Shaping a minibinder against a HAD family hydrolase

The surface this binder covers, on a HAD family hydrolase from Bacteroidota, is formed mostly by helices, with neighboring loops and a short stretch of strand. It mixes hydrophobic side chains with polar and positively charged ones. The structures and binding effects described here all come from computation, and none has been measured.

Target sequence: MIISFDLDDTLIPSSNSFECEQSNILGKLLGLEPLRKGTKELFKLLKKDGHEIWIYTTSYRSKNKIRLIFGIHGLFPQRIINQTINAKVLKRYNCYSSKNPSLFGIDLHIDDAKGVKMESEKDNSNVLIILPENNNWVIEIINSIAN

Starting binder, 81 residues: MSSSRRRRRRRRRRTRRERREDLREINRLIRRLLRLADRGSDEDPDQLEELPGYDPEEANREYREEFMRLVDRIEDILDGL

Predicted starting complex, target first:
């Protein structure tokens, strides 16, 4: 499966906080945001089962910055869709949603925003909502895929 | 003979010169890491699949290996500061 993840308030603390992976001195030196605790375990499990991991965000962070955020933890998403790419593709297809995972061929998109879930119903996209306060988010994602 | 006692009393301290050399090396490695991440953006597999002889799986493996090599080297030096 192709499984994509939002960044802010899903894998990276932004308006909300959650526990993060062990402090990374290099990440602090480079000014990189930390990753949600459990991200390394989840990505390892998903890769072991043969899934592709993508990033799909409406932030304008550059692909280079996103590669650095994940790469310093040994994580390498296969594709990165930032808002620059998302906005162009959505405009080309006259889509008014904030995201359209099915348009990119994404099988499951993980996000914290309920608006993305509501849009997914009209777009026939498969979206799973994972809230910042959810301490069982890794197992919930694994269980969702297993079903 | 006081050489044994001098070795026990004197913990190895990084000299100011050794610290400056470590910081210069970190800076060089960080610049290489940043260039690698930027090159990866320019070498998006979707754009490069049209090139003769391009193997996206090998390119991705080489990128990951070099990225981790640089990270490991930088972190090793940082741990020694």
């Amino acid at each position: 499966m192709i499984i994509s993840f939002d960044l802010d308030d899903t894998l990276i603390p932004s308006s909300n906080s959650f526990e993060c992976e062990q402090s990374n001195i290099l990440g602090k030196l480079l000014g990189l945001e930390p990753l949600r605790k459990g991200t390394k375990e989840l990505f390892k499990l998903l890769k072991k089962d043969g899934h592709e991991i993508w990033i799909y965000t409406t932030s304008y962070r550059s692909k280079n910055k996103i590669r650095l955020i994940f790469g310093i933890h040994g994580l390498f998403p296969q594709r990165i869709i930032n808002q620059t790419i998302n906005a162009k593709v959505l405009k080309r297809y006259n889509c008014y949603s904030s995201k359209n995972p099915s348009l990119f061929g994404i099988d499951l998109h993980i996000d914290d925003a309920k608006g993305v879930k509501m849009e997914s119903e009209k777009d026939n996209s498969n979206v799973l909502i994972i809230l910042p306060e959810n301490n069982n988010w890794v197992i919930e994602i694994i269980n969702s895929i297993a079903n | 003979m006081s050489s044994s006692r001098r070795r026990r009393r004197r913990r190895r301290r990084r000299t100011r010169r050794e610290r400056r050399e470590d910081l210069r090396e970190i800076n060089r490695l960080i610049r290489r890491l940043l260039r690698l991440a930027d090159r990866g953006s320019d070498e998006d597999p979707d754009q490069l699949e049209e090139l003769p002889g391009y193997d996206p799986e090998e390119a991705n493996r080489e990128y990951r290996e070099e990225f981790m090599r640089l990270v490991d080297r930088i972190e090793d030096i940082l741990d020694g500061l």

The binder initially meets the target through its second and third helices, which a long loop connects. Each trial alters the working design, the best one so far, and is compared with it.

Trial 1 changes isoleucine 30 to leucine, aspartate 44 to serine and arginine 64 to aspartate. Predicted affinity falls sharply. Beforehand, helix 2's Ile30 rests on target Leu26, loop residue Asp44 grazes target Lys63, and helix 3's Arg64 lies against target Phe76, near the like-charged target Lys47. The variant cannot be placed reliably, so the cause is unclear.

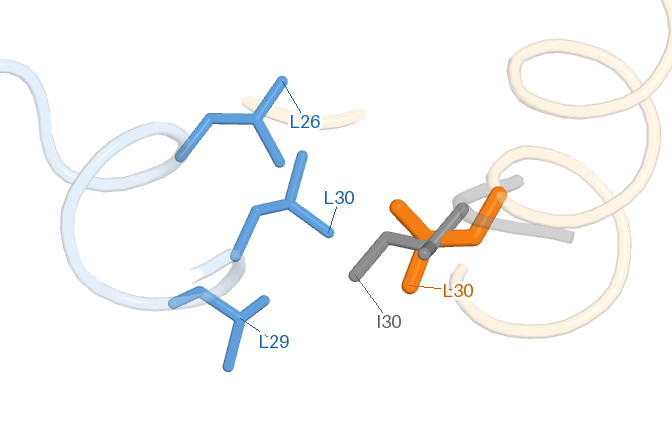
Binder isoleucine 30 to leucine near target Leu26, Leu29 and Leu30, with the old side chain gray, the new one orange and target residues blue. Each close-up shows one of several predicted models, with close polar atoms joined by dashes; the text counts only contacts that most of the models share.

Trial 2 changes methionine 68 to lysine, in helix 3, and predicted binding is essentially unchanged. Methionine contacts target Gly74 and Phe76, while lysine keeps only Phe76. Its long hydrocarbon stem probably stands in for methionine well enough. The working design retains methionine.

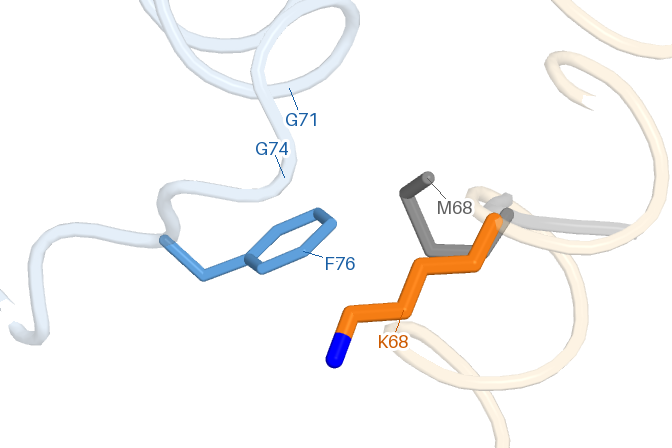
Binder methionine 68 to lysine, with target Gly71, Gly74 and Phe76.

Trial 3 combines alanine 37 to phenylalanine, tyrosine 63 to arginine and aspartate 79 to histidine. The predicted effect is strongly negative. The binder shifts, and position 37 in helix 2 trades target Leu68 for Arg67 and Phe76. In helix 3, position 63 loses its hold on target Phe76, while His79 newly reaches target Ile25. A ring may be too bulky where alanine sat, though the lost tyrosine could matter as much.

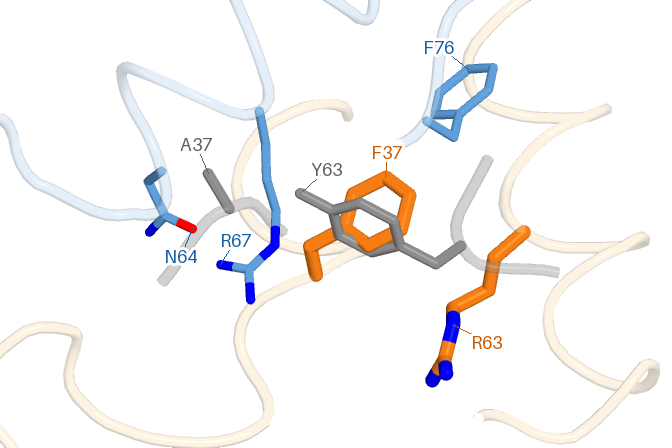
Binder alanine 37 to phenylalanine and tyrosine 63 to arginine near target Asn64, Arg67 and Phe76, with the old binder overlaid on the new pose.

Trial 4 changes leucine 34 to glutamate, leaving predicted affinity about level. This helix 2 leucine sits against target Leu68, whereas glutamate only brushes target Leu30 and Leu68. Tolerance of a charge suggests the position lies at the rim of the hydrophobic patch. Leucine stays.

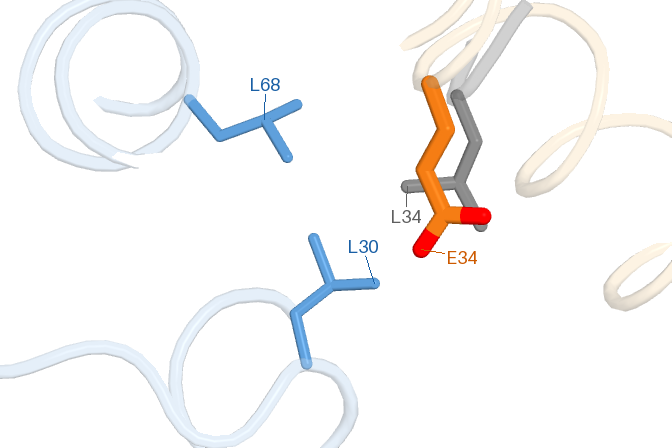
Binder leucine 34 to glutamate, with target Leu30 and Leu68.

Trial 5 brings together leucine 34 to tyrosine, phenylalanine 67 to isoleucine and aspartate 79 to asparagine. Predicted binding is greatly reduced, and no dependable complex emerges. The original Phe67, in helix 3, spans target Leu68, Gly71, Ile72 and Phe76. Glycine leaves room for a flat ring that branched isoleucine may fill poorly, although the other changes cannot be excluded.

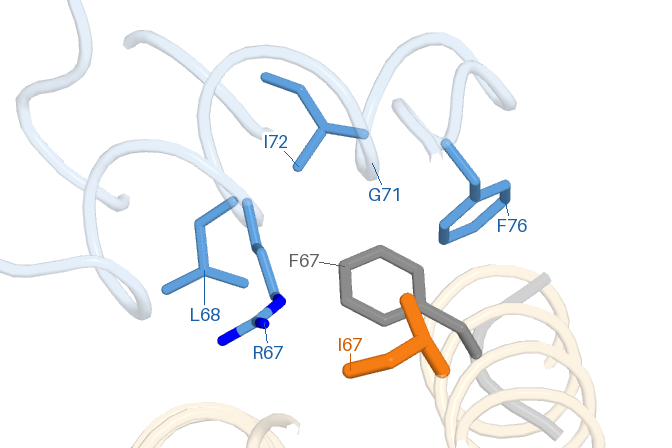
Binder phenylalanine 67 to isoleucine, with target Arg67, Leu68, Gly71, Ile72 and Phe76.

Trial 6 changes arginine 64 to threonine, methionine 68 to glutamate and leucine 78 to lysine, all in helix 3. Together they are expected to hurt badly. Thr64 and Glu68 still meet target Phe76, though the contact with target Gly74 disappears. Lys78 stays on target Ile25, and binder Tyr63 gains target Arg67. Since most contacts survive, the cost may come from putting more polar groups against hydrophobic surface.

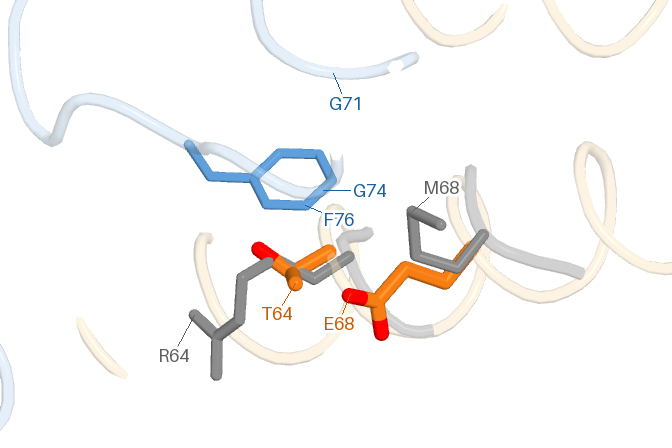
Binder methionine 68 to glutamate and arginine 64 to threonine, with target Gly71, Gly74 and Phe76.

In trial 7, the changes are aspartate 38 to alanine, tyrosine 63 to valine and phenylalanine 67 to valine. Predicted affinity falls steeply, with the binder's position left uncertain. Alanine cannot make the hydrogen bond from helix 2's Asp38 to target Asn64, and two rings that lay against target Phe76 are gone. The valines plausibly cover too little surface, but no change is tested separately.

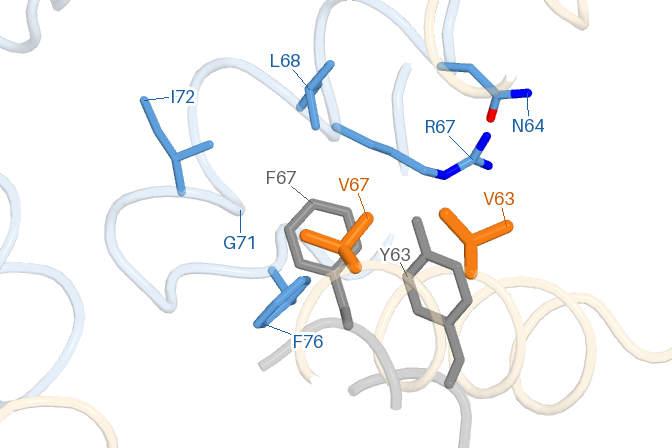
Binder phenylalanine 67 to valine and tyrosine 63 to valine, with target Leu68, Gly71, Ile72 and Phe76.

Trial 8 changes glycine 40 to tryptophan and aspartate 44 to glutamine in the loop, plus arginine 64 to phenylalanine. The predicted effect is heavily negative. The binder adopts a different pose. Position 40 moves from skimming target Arg67 to lying on Leu68, position 44 moves from target Lys63 to Arg67, and Phe64 covers target Gly71, Gly74 and Phe76. The new contacts look reasonable and do not explain the loss.

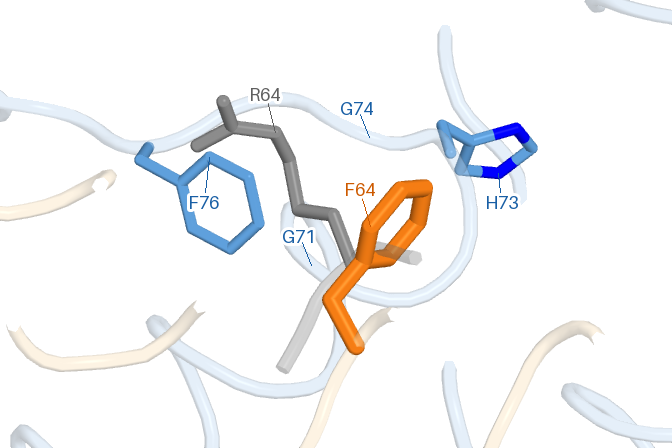
Binder arginine 64 to phenylalanine near target Gly71, His73, Gly74 and Phe76, with the old binder overlaid on the new pose.

Trial 9 changes glutamate 43 to proline, in the loop, and predicted binding is improved. Glutamate has no lasting partner, and proline comes only lightly against target Lys63 and Arg79. Meanwhile, binder Asp38 loses its hydrogen bond to target Asn64. The contacts hardly account for the gain, so proline may act by restricting the loop's shape. This variant becomes the working design.

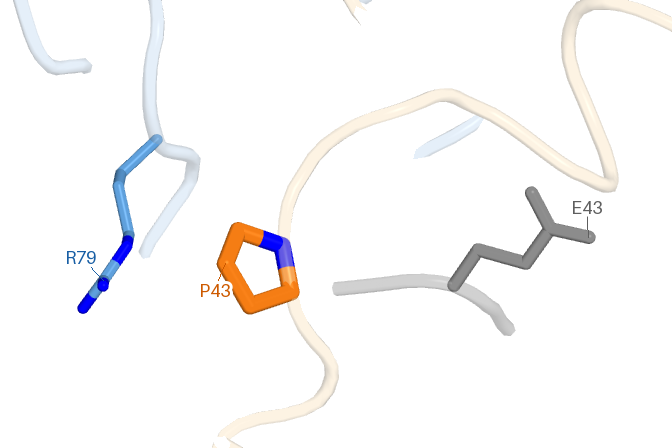
Binder glutamate 43 to proline near target Arg79, with the old binder overlaid on the new pose.

Trial 10 changes isoleucine 74 to glutamine, and predicted affinity falls. Both side chains reach from helix 3 to target Leu26. The difference is likely chemical, because a polar amide makes a poorer neighbor for leucine than a hydrocarbon does. Isoleucine is kept.

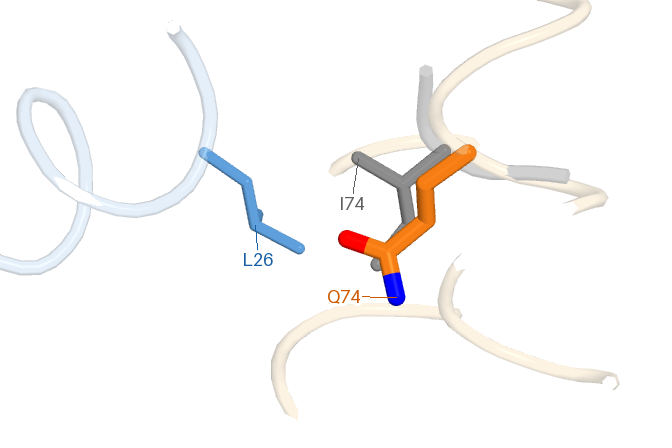
Binder isoleucine 74 to glutamine, with target Leu26.

With glutamate 50 to arginine in trial 11, predicted binding is practically unchanged. Neither residue at this loop position engages the target consistently, which probably explains why reversing the charge matters so little. The change is not carried forward.

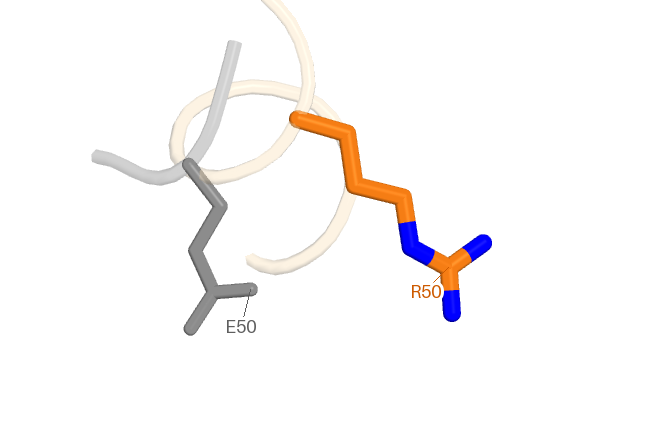
Binder glutamate 50 to arginine, with the old binder overlaid on the new pose and no target residue close enough to draw.

Trial 12 changes leucine 33 to glutamine, aspartate 42 to serine and methionine 68 to tyrosine. The set is expected to hurt severely, and it yields no trustworthy placement. In the working design, helix 2's Leu33 lies on target Leu68, and loop residue Asp42 forms salt bridges with target Lys63 and Arg67. Glutamine is less hydrophobic and serine lacks the charge, while tyrosine adds bulk beside target Gly74 and Phe76. Any of these could contribute.

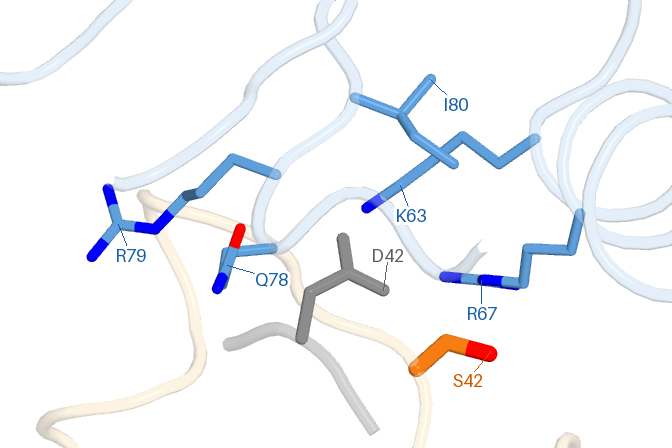
Binder aspartate 42 to serine near target Lys63, Arg67 and Arg79, with the variant overlaid on the earlier design's pose.

Trial 13 tests proline 43 to alanine, methionine 68 to leucine and isoleucine 74 to leucine. Predicted affinity holds roughly steady. Leu68 keeps target Phe76 but not Gly74, and Leu74 stays on target Leu26. Ala43 loses proline's light contacts, but binder Asp44 gains salt bridges to target Lys63 and Arg67, and binder Pro45 meets target Arg79. These may compensate, and proline 43 seems replaceable in this setting. The working design stands.

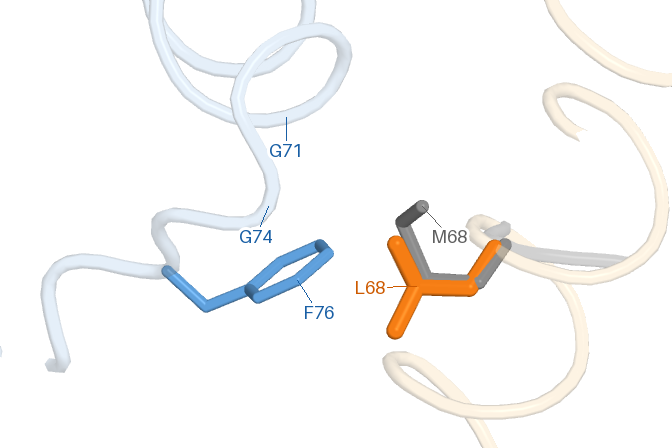
Binder methionine 68 to leucine, with target Gly71, Gly74 and Phe76.

Trial 14 changes aspartate 46 to arginine, tyrosine 63 to methionine and leucine 78 to arginine. Predicted binding is drastically reduced, with no convincing docked arrangement. Loop residue Asp46 previously sat just within reach of target Lys88, where arginine might be repelled. The set also removes a ring from target Phe76 and puts a charge where leucine met target Ile25, so the blame cannot be divided.

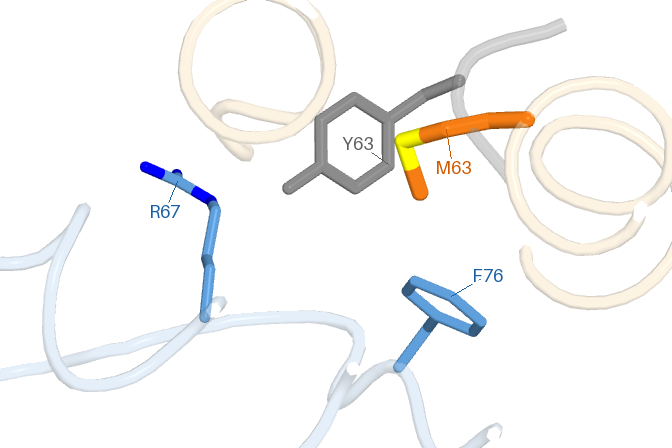
Binder tyrosine 63 to methionine, with target Arg67 and Phe76.

Trial 15 combines leucine 34 to tyrosine, proline 43 to histidine and phenylalanine 67 to methionine. The predicted effect is negative. The binder shifts, with Tyr34 against target Leu30 and Leu68, and His43 glancing off target Gln78 instead of Lys63 and Arg79. Met67 preserves the contacts with target Leu68, Gly71 and Phe76. Binder Asp44 and Asp46 gain salt bridges to target Lys63, and binder Pro45 reaches target Arg79. These contacts leave the decline unexplained, though methionine may fit less snugly than a ring.

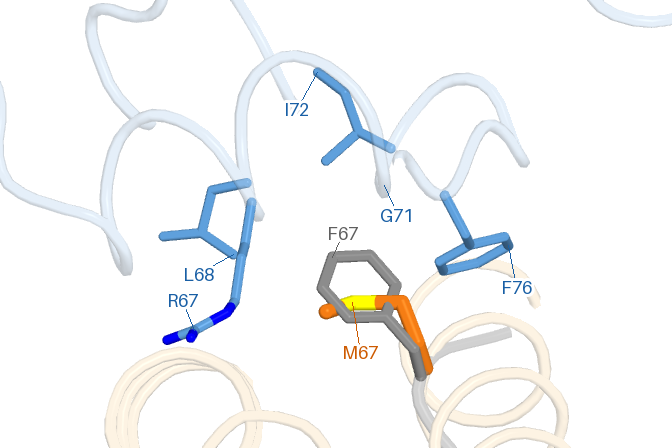
Binder phenylalanine 67 to methionine, with target Arg67, Leu68, Gly71, Ile72 and Phe76.

Trial 16 changes asparagine 60 to histidine, glutamate 75 to leucine and leucine 78 to phenylalanine, all in helix 3. Predicted affinity rises. Asn60 had no stable partner, whereas His60 hydrogen bonds to the backbone of target Phe76 and rests against Phe76 and Gln78. Leu75 gives up glutamate's hydrogen bond to target Asn24 and lightly touches Asn24, Ile25 and Leu26. Phe78 extends its coverage from target Ile25 to Leu29. Broader packing and the new hydrogen bond probably outweigh the lost one, though no single change can be credited. All three are kept.

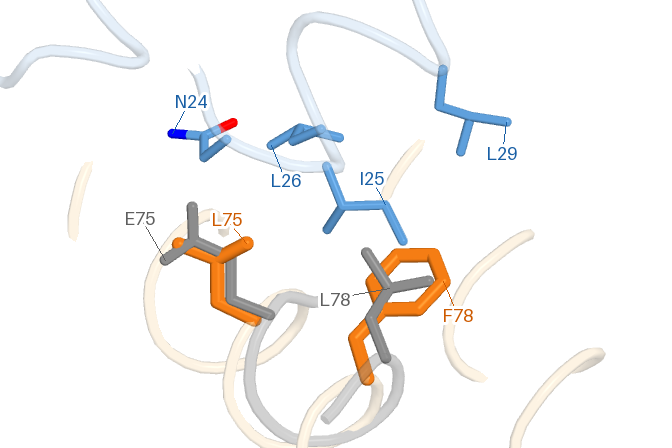
Binder leucine 78 to phenylalanine and glutamate 75 to leucine, with target Asn24, Ile25, Leu26 and Leu29.

This variant is the best overall, carrying Pro43, His60, Leu75 and Phe78. Its predicted binding is greatly improved over the start, and its interface is modelled with confidence.

Final binder: MSSSRRRRRRRRRRTRRERREDLREINRLIRRLLRLADRGSDPDPDQLEELPGYDPEEAHREYREEFMRLVDRILDIFDGL

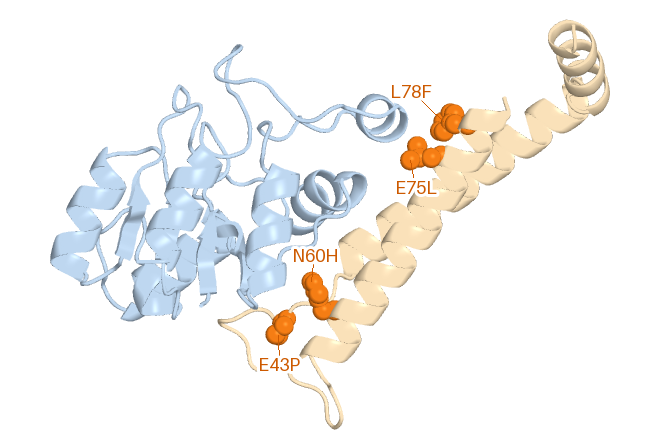
The whole final complex, with the target pale blue, the binder pale orange and side chains that differ from the start as orange spheres.

The predictions favor hydrophobic coverage of two target patches. Around target Leu68, Gly71 and Phe76, the best design uses rings at binder positions 63 and 67, leucine at 33, a small alanine at 37 and a hydrogen-bonding histidine at 60. Over target Ile25, Leu26 and Leu29, it uses aliphatic residues at binder positions 30, 71 and 74 and phenylalanine at 78. Between the helices, binder Asp42 pairs with target Lys63 and Arg67, and binder Asp46 with target Lys88, while binder Pro43 rests on target Arg79.

Binder positions 34, 50 and 68 tolerate some substitution. The clearest thing to avoid is a polar residue such as glutamine at 74. The predictions also disfavor, on the weaker evidence of combined changes, replacing the rings at 63 and 67, adding bulk at 37 or 40, removing the negative charge at 42 or 46, and placing a positive charge at 78.